# Refining an antibody Fv against a stress responsive A/B barrel protein

The starting design is an antibody Fv whose heavy and light variable domains sit against a largely helical face of a stress responsive A/B barrel domain-containing protein. All structures and binding effects described here are computed, not measured.

Target sequence: MITHIVFFKLMDRSSRNIEKARDVLLSMSGKIPQLRHLEVGVDVLRSERSYDLALVTKFDSLEDLQAYQAHPVHVDVTKYIASVIESAVAVDYESEI

Starting design: VH: QVQLLESGAVLARPGTSVKISCKASGFTFTPRGMHWVKQRPGQGLEWIGGNDPDSDEPMYDPKFQGRVTITADTSTSTVFMELSSLRSEDTAVYYCARERRQSFQYWGQGTLVTVSS VL: DIQMTQSPSSLSASVGDRVTITCKASQDILLGLSWYQQKPEKAPKSLIYYGFLLRDGVPSRFSGSGSGTDYTLTISSLQPEDFATYYCLQSNSPPYTFGGGTKVEIK

Co-folded model of the target and the binder:
Amino acid sequence: MITHIVFFKLMDRSSRNIEKARDVLLSMSGKIPQLRHLEVGVDVLRSERSYDLALVTKFDSLEDLQAYQAHPVHVDVTKYIASVIESAVAVDYESEI
Amino acid sequence: QVQLLESGAVLARPGTSVKISCKASGFTFTPRGMHWVKQRPGQGLEWIGGNDPDSDEPMYDPKFQGRVTITADTSTSTVFMELSSLRSEDTAVYYCARERRQSFQYWGQGTLVTVSS
Amino acid sequence: DIQMTQSPSSLSASVGDRVTITCKASQDILLGLSWYQQKPEKAPKSLIYYGFLLRDGVPSRFSGSGSGTDYTLTISSLQPEDFATYYCLQSNSPPYTFGGGTKVEIK
């Protein structure tokens, strides 16, 4: 199993814009067959090194992760997210079966 | 359940002022996210002003700047709109609305203001 | 100020027809677009927010699409209760601006 984690930092870090980005990311729920797990968390610590949102997703394989990334629903969501983020960082790792 | 209840219809003369109210219930009231919308008879919707969800200060459409004042009384969960120097084109239904997620999710029933000599 | 161009201003349709209504913003509104239905002598009803997210209790025949400057409301199979006037609203940047409205009438 592959775990795909992305942290996002928004250009405008207001609670309103963070909530909107969270809602848009969560809109993928139930719409992408390869997406085994979807979690979107809002940072609660707000420290100097904190990002604003965490996306945690799980897939059966790297092939399924690539299918997710190419899915029209994901493409539309990332078009919006790309327009509002300052930066994003990602980690992809193998998880136990 | 969320409800917005507006004050009753008003008949006013040109050059006077009107103050209408919107009483909120079913949520923890603040003026944040409260807006006013105008609709002339047979016409479309027109934003007058209000507080976005992140601001205690109301904003106004420039067309109404200087003639409109939006205030609130948190102890009575009520938002007010006062429109001064009334003209015949101010004859309209005035709606209060609550903004959530960049949309007006809840609306009052509308207050008809009639301006006539 | 952001101008919203809504089209058509009116249309005639039959029950069961697919209806599309468009709003074009004069600049990017970043999914800050919502759709409303209004029946005569009634307050508007919220249908869609963030350009495409359906309000709870709104029938699934309503859908929103688009991004940036171009947004569409679709009614997949028009029902008798859907004859109304529809408005878009941009609330990304003040002053908030409505489209001019689309009156959907029975053919």

Residues are numbered sequentially along each chain, not by an antibody convention.

The heavy chain meets a charged patch. Heavy Pro53 packs on target Arg16, heavy Glu99 forms a salt bridge with it, and heavy Arg101 pairs with target Glu19 and Asp23. Heavy Gln102 hydrogen-bonds to target Lys20. On the light chain, Tyr96 hydrogen-bonds to target Arg16, Tyr50 lies against target Lys20 and Asp23, Phe52 against target Ser27, and Leu31 against target Tyr80.

## Round 1

Heavy Arg101 to His is combined with light Leu30 to Tyr. The arginine, in CDR-H3, forms salt bridges with target Glu19 and Asp23. The leucine, in CDR-L1, makes a backbone hydrogen bond to target Lys20.

The model suggests that the pair raises affinity, and both substitutions are carried forward. Heavy His101 only grazes the two acids, while light Tyr30 keeps the backbone bond and adds packing on target Ser83. The added packing may outweigh the lost salt bridges, but neither substitution can be credited alone.

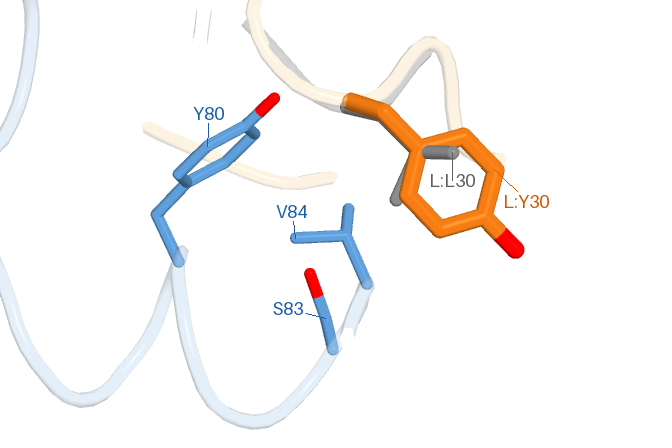
Light Leu30 to Tyr near target Tyr80, Ser83 and Val84, with the old side chain gray, the new one orange and target residues blue. The close-ups each come from a single predicted structure, whose polar contacts are dashed; the text goes by what most predictions agree on, which may be fewer bonds.

## Round 2

Heavy Asp52 to Tyr accompanies light Tyr50 to Asp. The aspartate, in CDR-H2, forms a salt bridge with target Arg16, and the tyrosine, in CDR-L2, packs on target Lys20 and Asp23.

Compared with the best design so far, the variant is predicted to bind far worse, and it is set aside. No reliable pose emerges. Losing either the charge pair or the aromatic packing could be responsible.

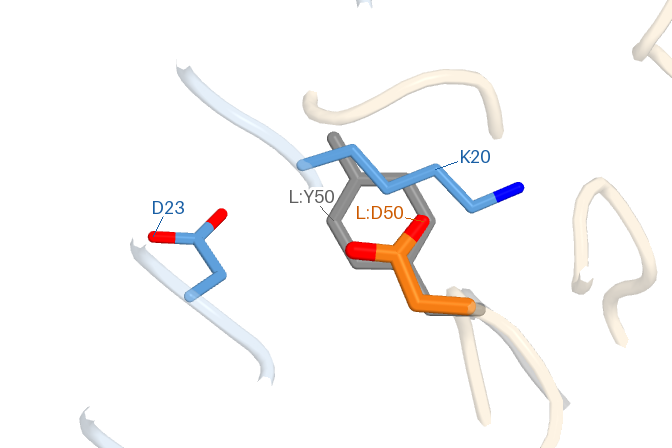
Light Tyr50 to Asp beside target Lys20 and Asp23.

## Round 3

The substitution is heavy Glu99 to Gln, at a CDR-H3 position that now only brushes target Arg16.

Predicted binding worsens, so the glutamate stays. The glutamine finds no steady partner, and heavy Asp54 stops packing on target Arg16. Since the side chains are similar in size, the negative charge probably helps hold the arginine even without close contact.

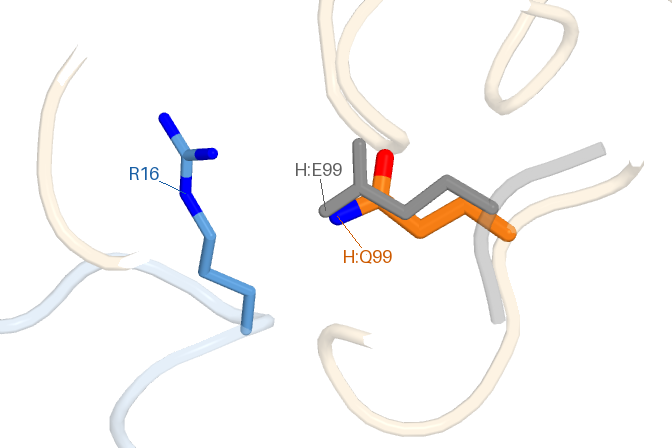
Heavy Glu99 to Gln near target Arg16.

## Round 4

Light Tyr50 to Asp is now made alone, replacing the ring that rests on target Lys20 and Asp23.

The variant is expected to fall far short of the best design so far and is dropped. Its placement on the target is uncertain. Aspartate likely gives up the ring's packing while bringing negative charge near target Asp23. This substitution could account for round 2, leaving the effect of heavy Tyr52 unknown.

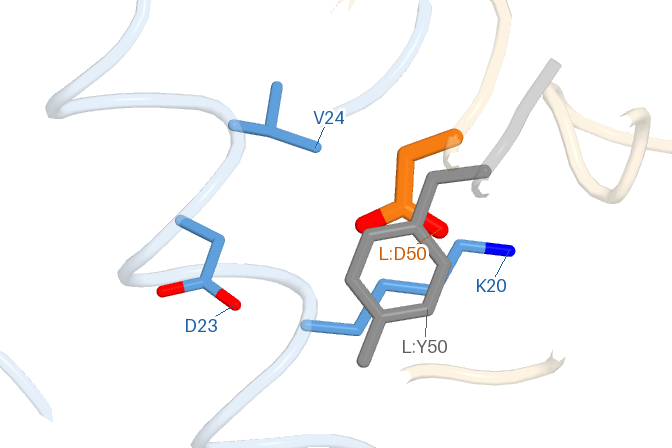
Light Tyr50 to Asp with target Lys20, Asp23 and Val24.

## Round 5

Light Leu53 to Met is paired with light Tyr96 to Arg. The leucine sits at the fringe of target Asp23 and Ser27, and the tyrosine, in CDR-L3, now lightly touches target Arg16.

The model suggests lower affinity, and neither is kept. Light Met53 packs on target Val24 and Ser27, but light Arg96 puts positive charge beside target Arg16, which loses its packing with heavy Pro53 and Asp54. Repulsion is a plausible cause, though the two effects are not separated.

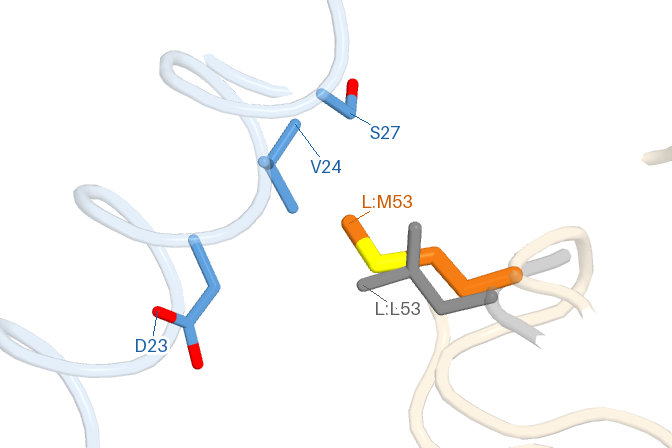
Light Leu53 to Met near target Asp23, Val24 and Ser27.

## Round 6

Light Gly32 to Gln comes with light Tyr50 to Phe. The glycine makes slight contact with target Lys20, and the tyrosine packs on that lysine and target Asp23.

Its computed binding is judged far worse, and the variant is discarded. There is no dependable pose to inspect. A side chain at light position 32 might crowd the lysine, or the tyrosine hydroxyl might be missed.

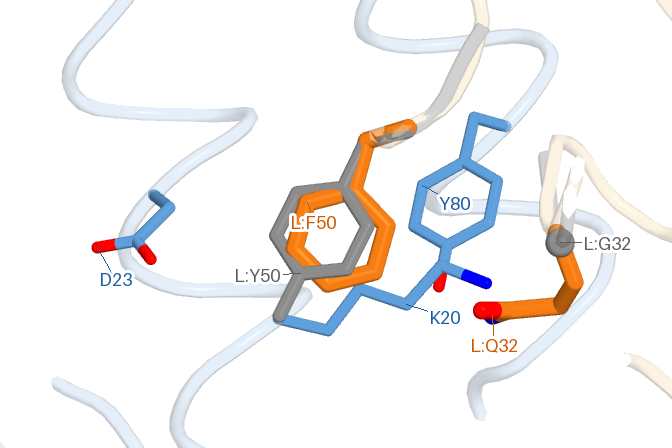
Light Tyr50 to Phe and Gly32 to Gln, laid onto the earlier design's pose, with target Lys20, Asp23 and Tyr80.

## Round 7

Light Leu31 to Phe enlarges the CDR-L1 side chain that packs on target Tyr80.

Predicted binding holds about level, and the leucine remains. The ring reaches target Lys79 as well as Tyr80. Light Tyr50 gains a hydrogen bond to target Asp23 and packing on Val24, and light Phe52 reaches target Asp76. However, heavy Pro53 and Asp54 stop packing on target Arg16, and light Tyr30 leaves target Ser83. Gains and losses appear to cancel.

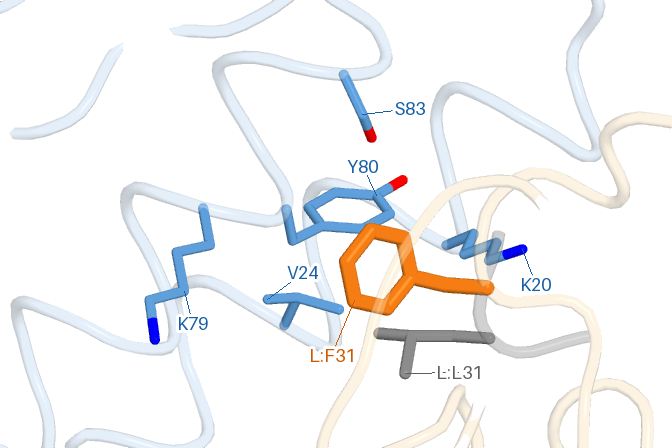
Light Leu31 to Phe among target Lys20, Val24, Lys79, Tyr80 and Ser83.

## Round 8

Light Tyr30 to Ile replaces a residue that packs on target Ser83 and bonds through its backbone to target Lys20.

The variant is expected to bind less well than the best design so far, so tyrosine is retained. Isoleucine keeps the backbone bond but packs on target Tyr80 instead of Ser83. Light Leu53 gains packing on target Asp23, while heavy Asp54 loses it on target Arg16. The shorter, branched side chain seems a poor replacement for the ring's reach.

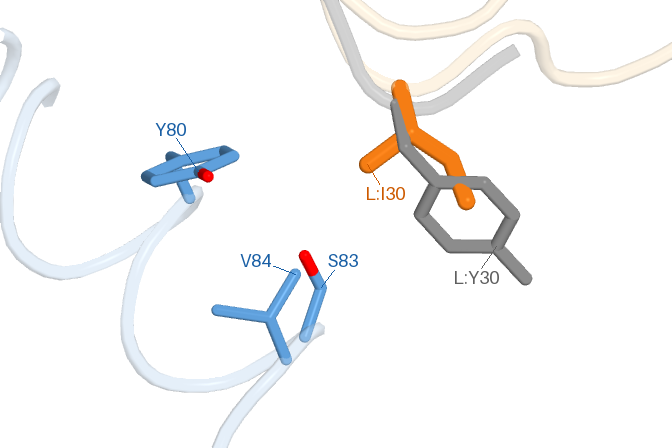
Light Tyr30 to Ile near target Tyr80, Ser83 and Val84.

## Round 9

Heavy Pro53 to Glu changes a CDR-H2 residue that packs on target Arg16.

The model suggests higher affinity, and this becomes the best design so far. The glutamate's own contact does not explain the gain, since it lies near the like charge of target Glu19. Its neighbor, heavy Asp54, gains a hydrogen bond to the backbone of target Arg16. Removing the rigid proline may let the loop settle more favorably.

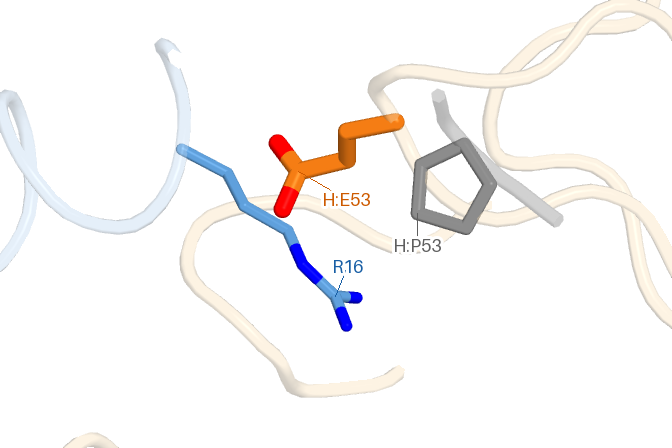
Heavy Pro53 to Glu beside target Arg16.

## Round 10

Light Leu31 to Phe is made with heavy Glu53 present. The leucine still packs on target Tyr80.

Against the best design so far, predicted binding is worse, and leucine stays. Phenylalanine covers target Lys79, Tyr80 and Ser83, light Tyr50 reaches target Val24, and light Phe52 reaches target Asp76 and Val77. Yet light Tyr30 loses target Ser83, and heavy Asp54 loses its new hydrogen bond. The larger ring may shift the Fv, a shift that costs more now that this bond is at stake.

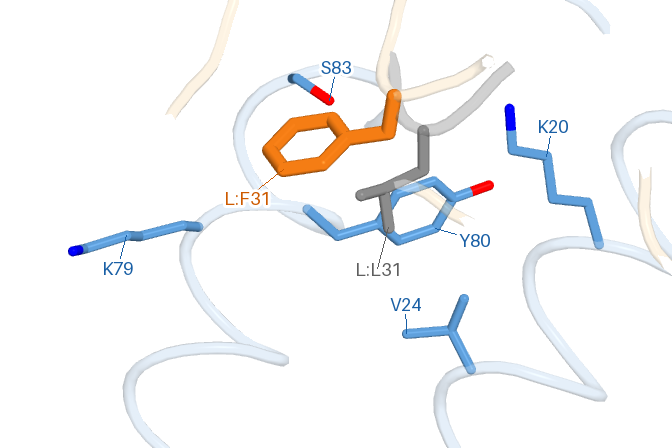
Light Leu31 to Phe with target Lys20, Val24, Lys79, Tyr80 and Ser83.

## Round 11

Light Gly32 to Glu is combined with light Tyr50 to Trp. The glycine skims target Lys20, while the tyrosine lies against target Lys20 and Asp23.

Predicted binding worsens sharply, and both are rejected. The model cannot place the variant with confidence. Glutamate could in principle pair with the lysine, but both substitutions add bulk where there may be little room. Their separate effects are unknown.

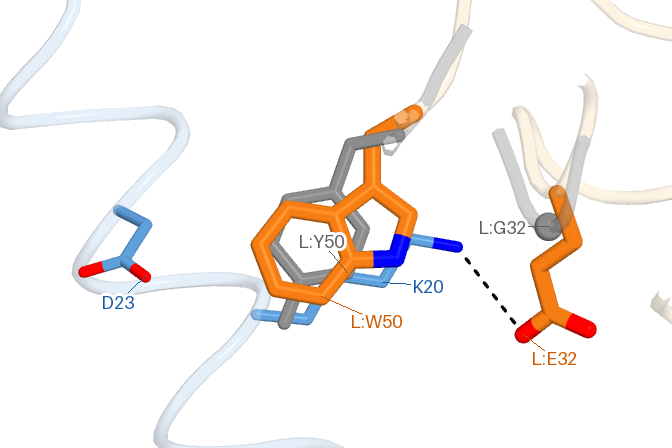
Light Tyr50 to Trp and Gly32 to Glu near target Lys20 and Asp23.

## Round 12

Light Leu31 to Asp puts an acid in place of the nonpolar side chain against target Tyr80.

The variant is expected to fall far below the best design so far and is not kept. No convincing pose is found. Burying a charge against an aromatic ring is costly, which would explain why aspartate fares so much worse here than phenylalanine.

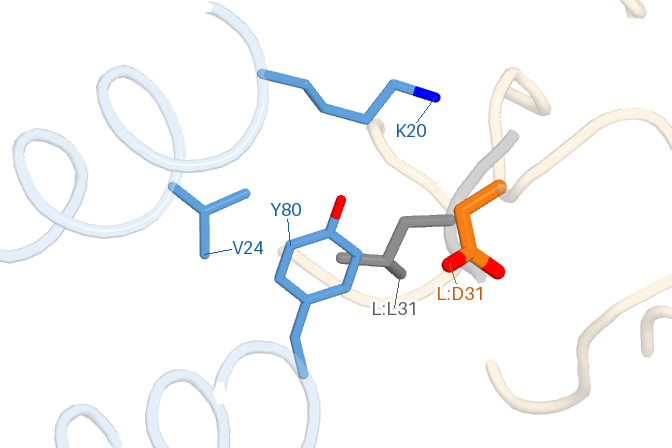
Light Leu31 to Asp near target Lys20, Val24 and Tyr80.

## Round 13

Light Tyr30 to Trp alters a residue that now packs on both target Ser83 and Val84, alongside its backbone bond to target Lys20.

The model suggests much lower affinity, so tyrosine remains. With no trustworthy pose, the cause is uncertain, but the wider indole ring may not fit where tyrosine does.

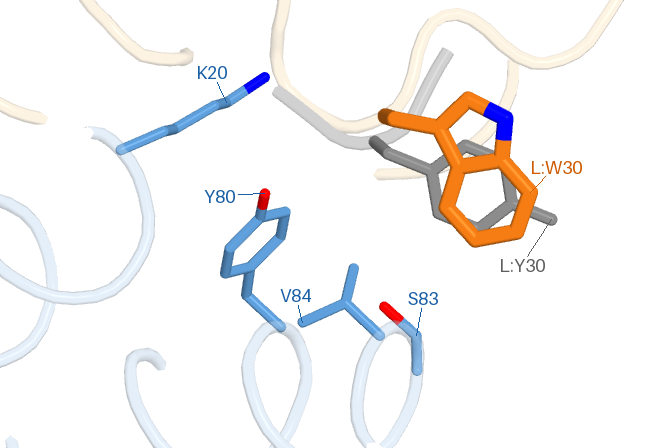
Light Tyr30 to Trp with target Lys20, Tyr80, Ser83 and Val84.

## Round 14

Heavy Asp52 to Ser is paired with light Leu31 to Phe. The aspartate packs on target Arg16 and forms a salt bridge with it, and the leucine packs on target Tyr80.

Computed binding is judged worse, and the pair is dropped. Serine scarcely reaches the arginine. Phenylalanine packs on target Lys79 and Tyr80, and the surrounding contacts shift as in round 10. Because phenylalanine alone already lowers the prediction, the serine's share is unclear.

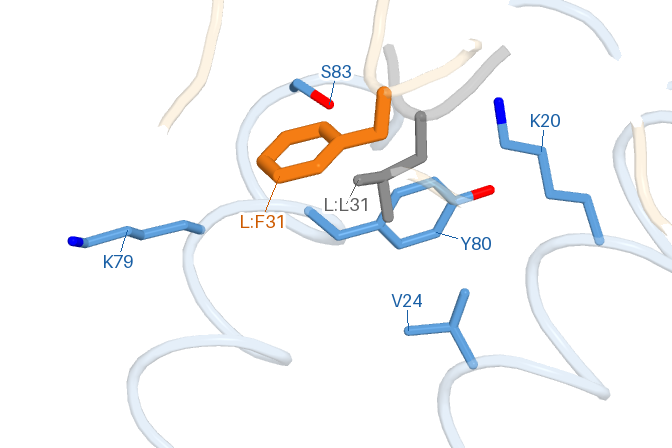
Light Leu31 to Phe amid target Lys20, Val24, Lys79, Tyr80 and Ser83.

## Round 15

Light Tyr30 to Thr shortens the side chain lying on target Ser83 and Val84.

Predicted binding worsens, and tyrosine is kept. Threonine preserves the backbone bond to target Lys20 but packs on neither residue. Together with isoleucine and tryptophan, it suggests that this position needs tyrosine's reach without extra width.

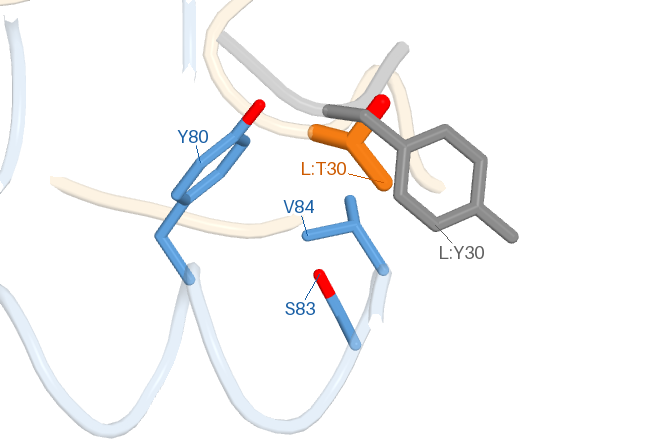
Light Tyr30 to Thr near target Tyr80, Ser83 and Val84.

## Round 16

Light Tyr50 to Phe, made alone, removes just the hydroxyl from the ring on target Lys20 and Asp23.

The variant is expected to trail the best design so far by a wide margin and is set aside. Phenylalanine packs on the same residues, so the contacts do not explain the drop. The hydroxyl may serve these charged surroundings, as its bond to target Asp23 in the round 7 variant hints. Its loss could also account for round 6.

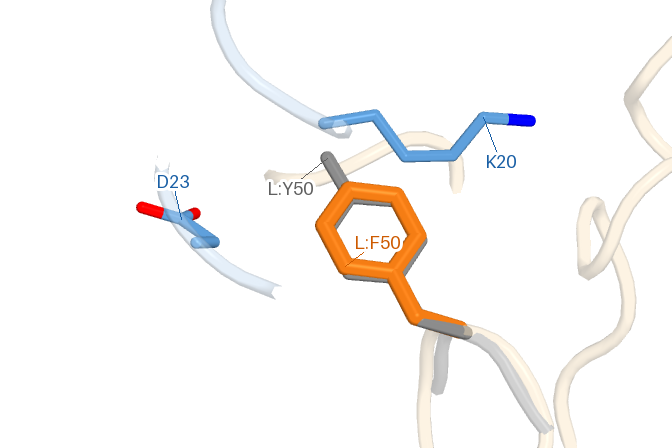
Light Tyr50 to Phe against target Lys20 and Asp23.

## Round 17

Heavy Asp56 to Ala trims a CDR-H2 residue that has no steady contact with the target.

The model suggests that affinity stays about where it was, and aspartate remains. Alanine makes no lasting contact either, so this position probably lies outside the interface.

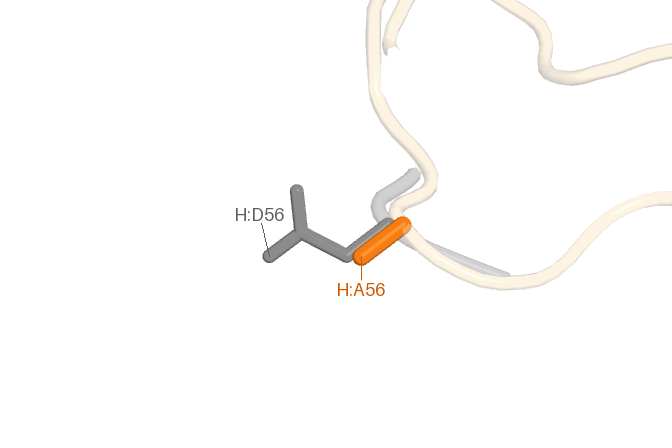
Heavy Asp56 to Ala, with no target residue close enough to be drawn.

## Round 18

Heavy Asp52 to Gln neutralizes a side chain that both packs on target Arg16 and forms a salt bridge with it.

Compared with the best design so far, predicted binding is better, and the substitution is kept. Glutamine gives up the salt bridge but still packs on the arginine. Heavy Asp54 gains a hydrogen bond to target Ser15, and heavy Gln102 gains one to target Asn17. The longer, neutral side chain may ease crowding of charge in this acidic loop and let nearby polar groups align.

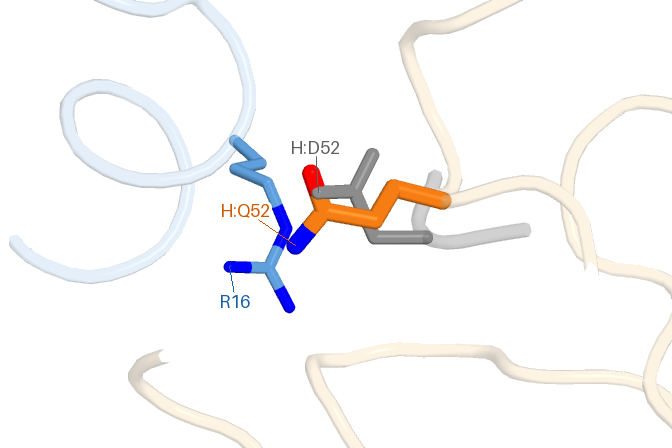
Heavy Asp52 to Gln beside target Arg16.

## The final design

The round 18 variant is the best overall. It carries heavy Asp52 to Gln, Pro53 to Glu and Arg101 to His, with light Leu30 to Tyr. It is predicted to bind far better than the starting design, through a confidently modelled interface.

Final design: VH: QVQLLESGAVLARPGTSVKISCKASGFTFTPRGMHWVKQRPGQGLEWIGGNQEDSDEPMYDPKFQGRVTITADTSTSTVFMELSSLRSEDTAVYYCARERHQSFQYWGQGTLVTVSS VL: DIQMTQSPSSLSASVGDRVTITCKASQDIYLGLSWYQQKPEKAPKSLIYYGFLLRDGVPSRFSGSGSGTDYTLTISSLQPEDFATYYCLQSNSPPYTFGGGTKVEIK

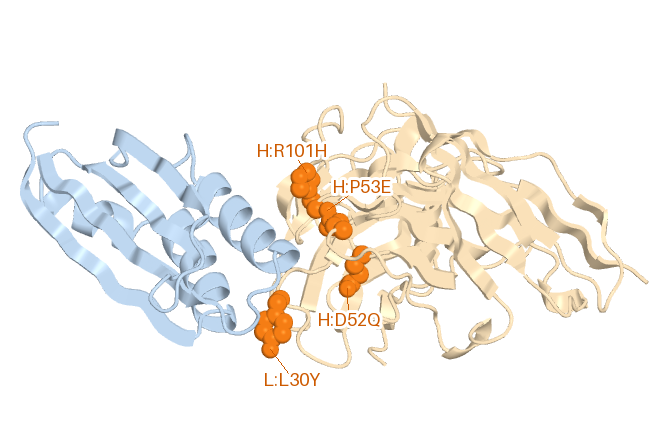
The final complex, with the target pale blue, the binder pale orange and side chains that differ from the start as orange spheres.

## What this target wants from a binder

The predictions favor an acidic and polar surround for target Arg16. Heavy Glu99 supplies the salt bridge, heavy Gln52, Asp54 and Gln102 pack on the arginine, and light Tyr96 and the backbone of light Ser91 hydrogen-bond to it. Charge appears to matter at heavy position 99, whereas neutral glutamine is preferred at heavy 52, and glutamate beats proline at heavy 53. An added positive charge nearby is probably best avoided.

Around target Lys20 and Asp23, they favor tyrosine at light position 50, hydroxyl included. Glycine is the cautious choice at light 32, although its replacements appear only alongside changes at position 50.

On the neighboring helix, they favor light Leu31 against target Tyr80, where an acid is strongly disfavored and a larger ring brings no net gain. Light Tyr30 suits target Ser83 and Val84 better than shorter or bulkier side chains. Throughout, extra local packing or a salt bridge is worth keeping only if the rest of the modelled interface does not pay for it.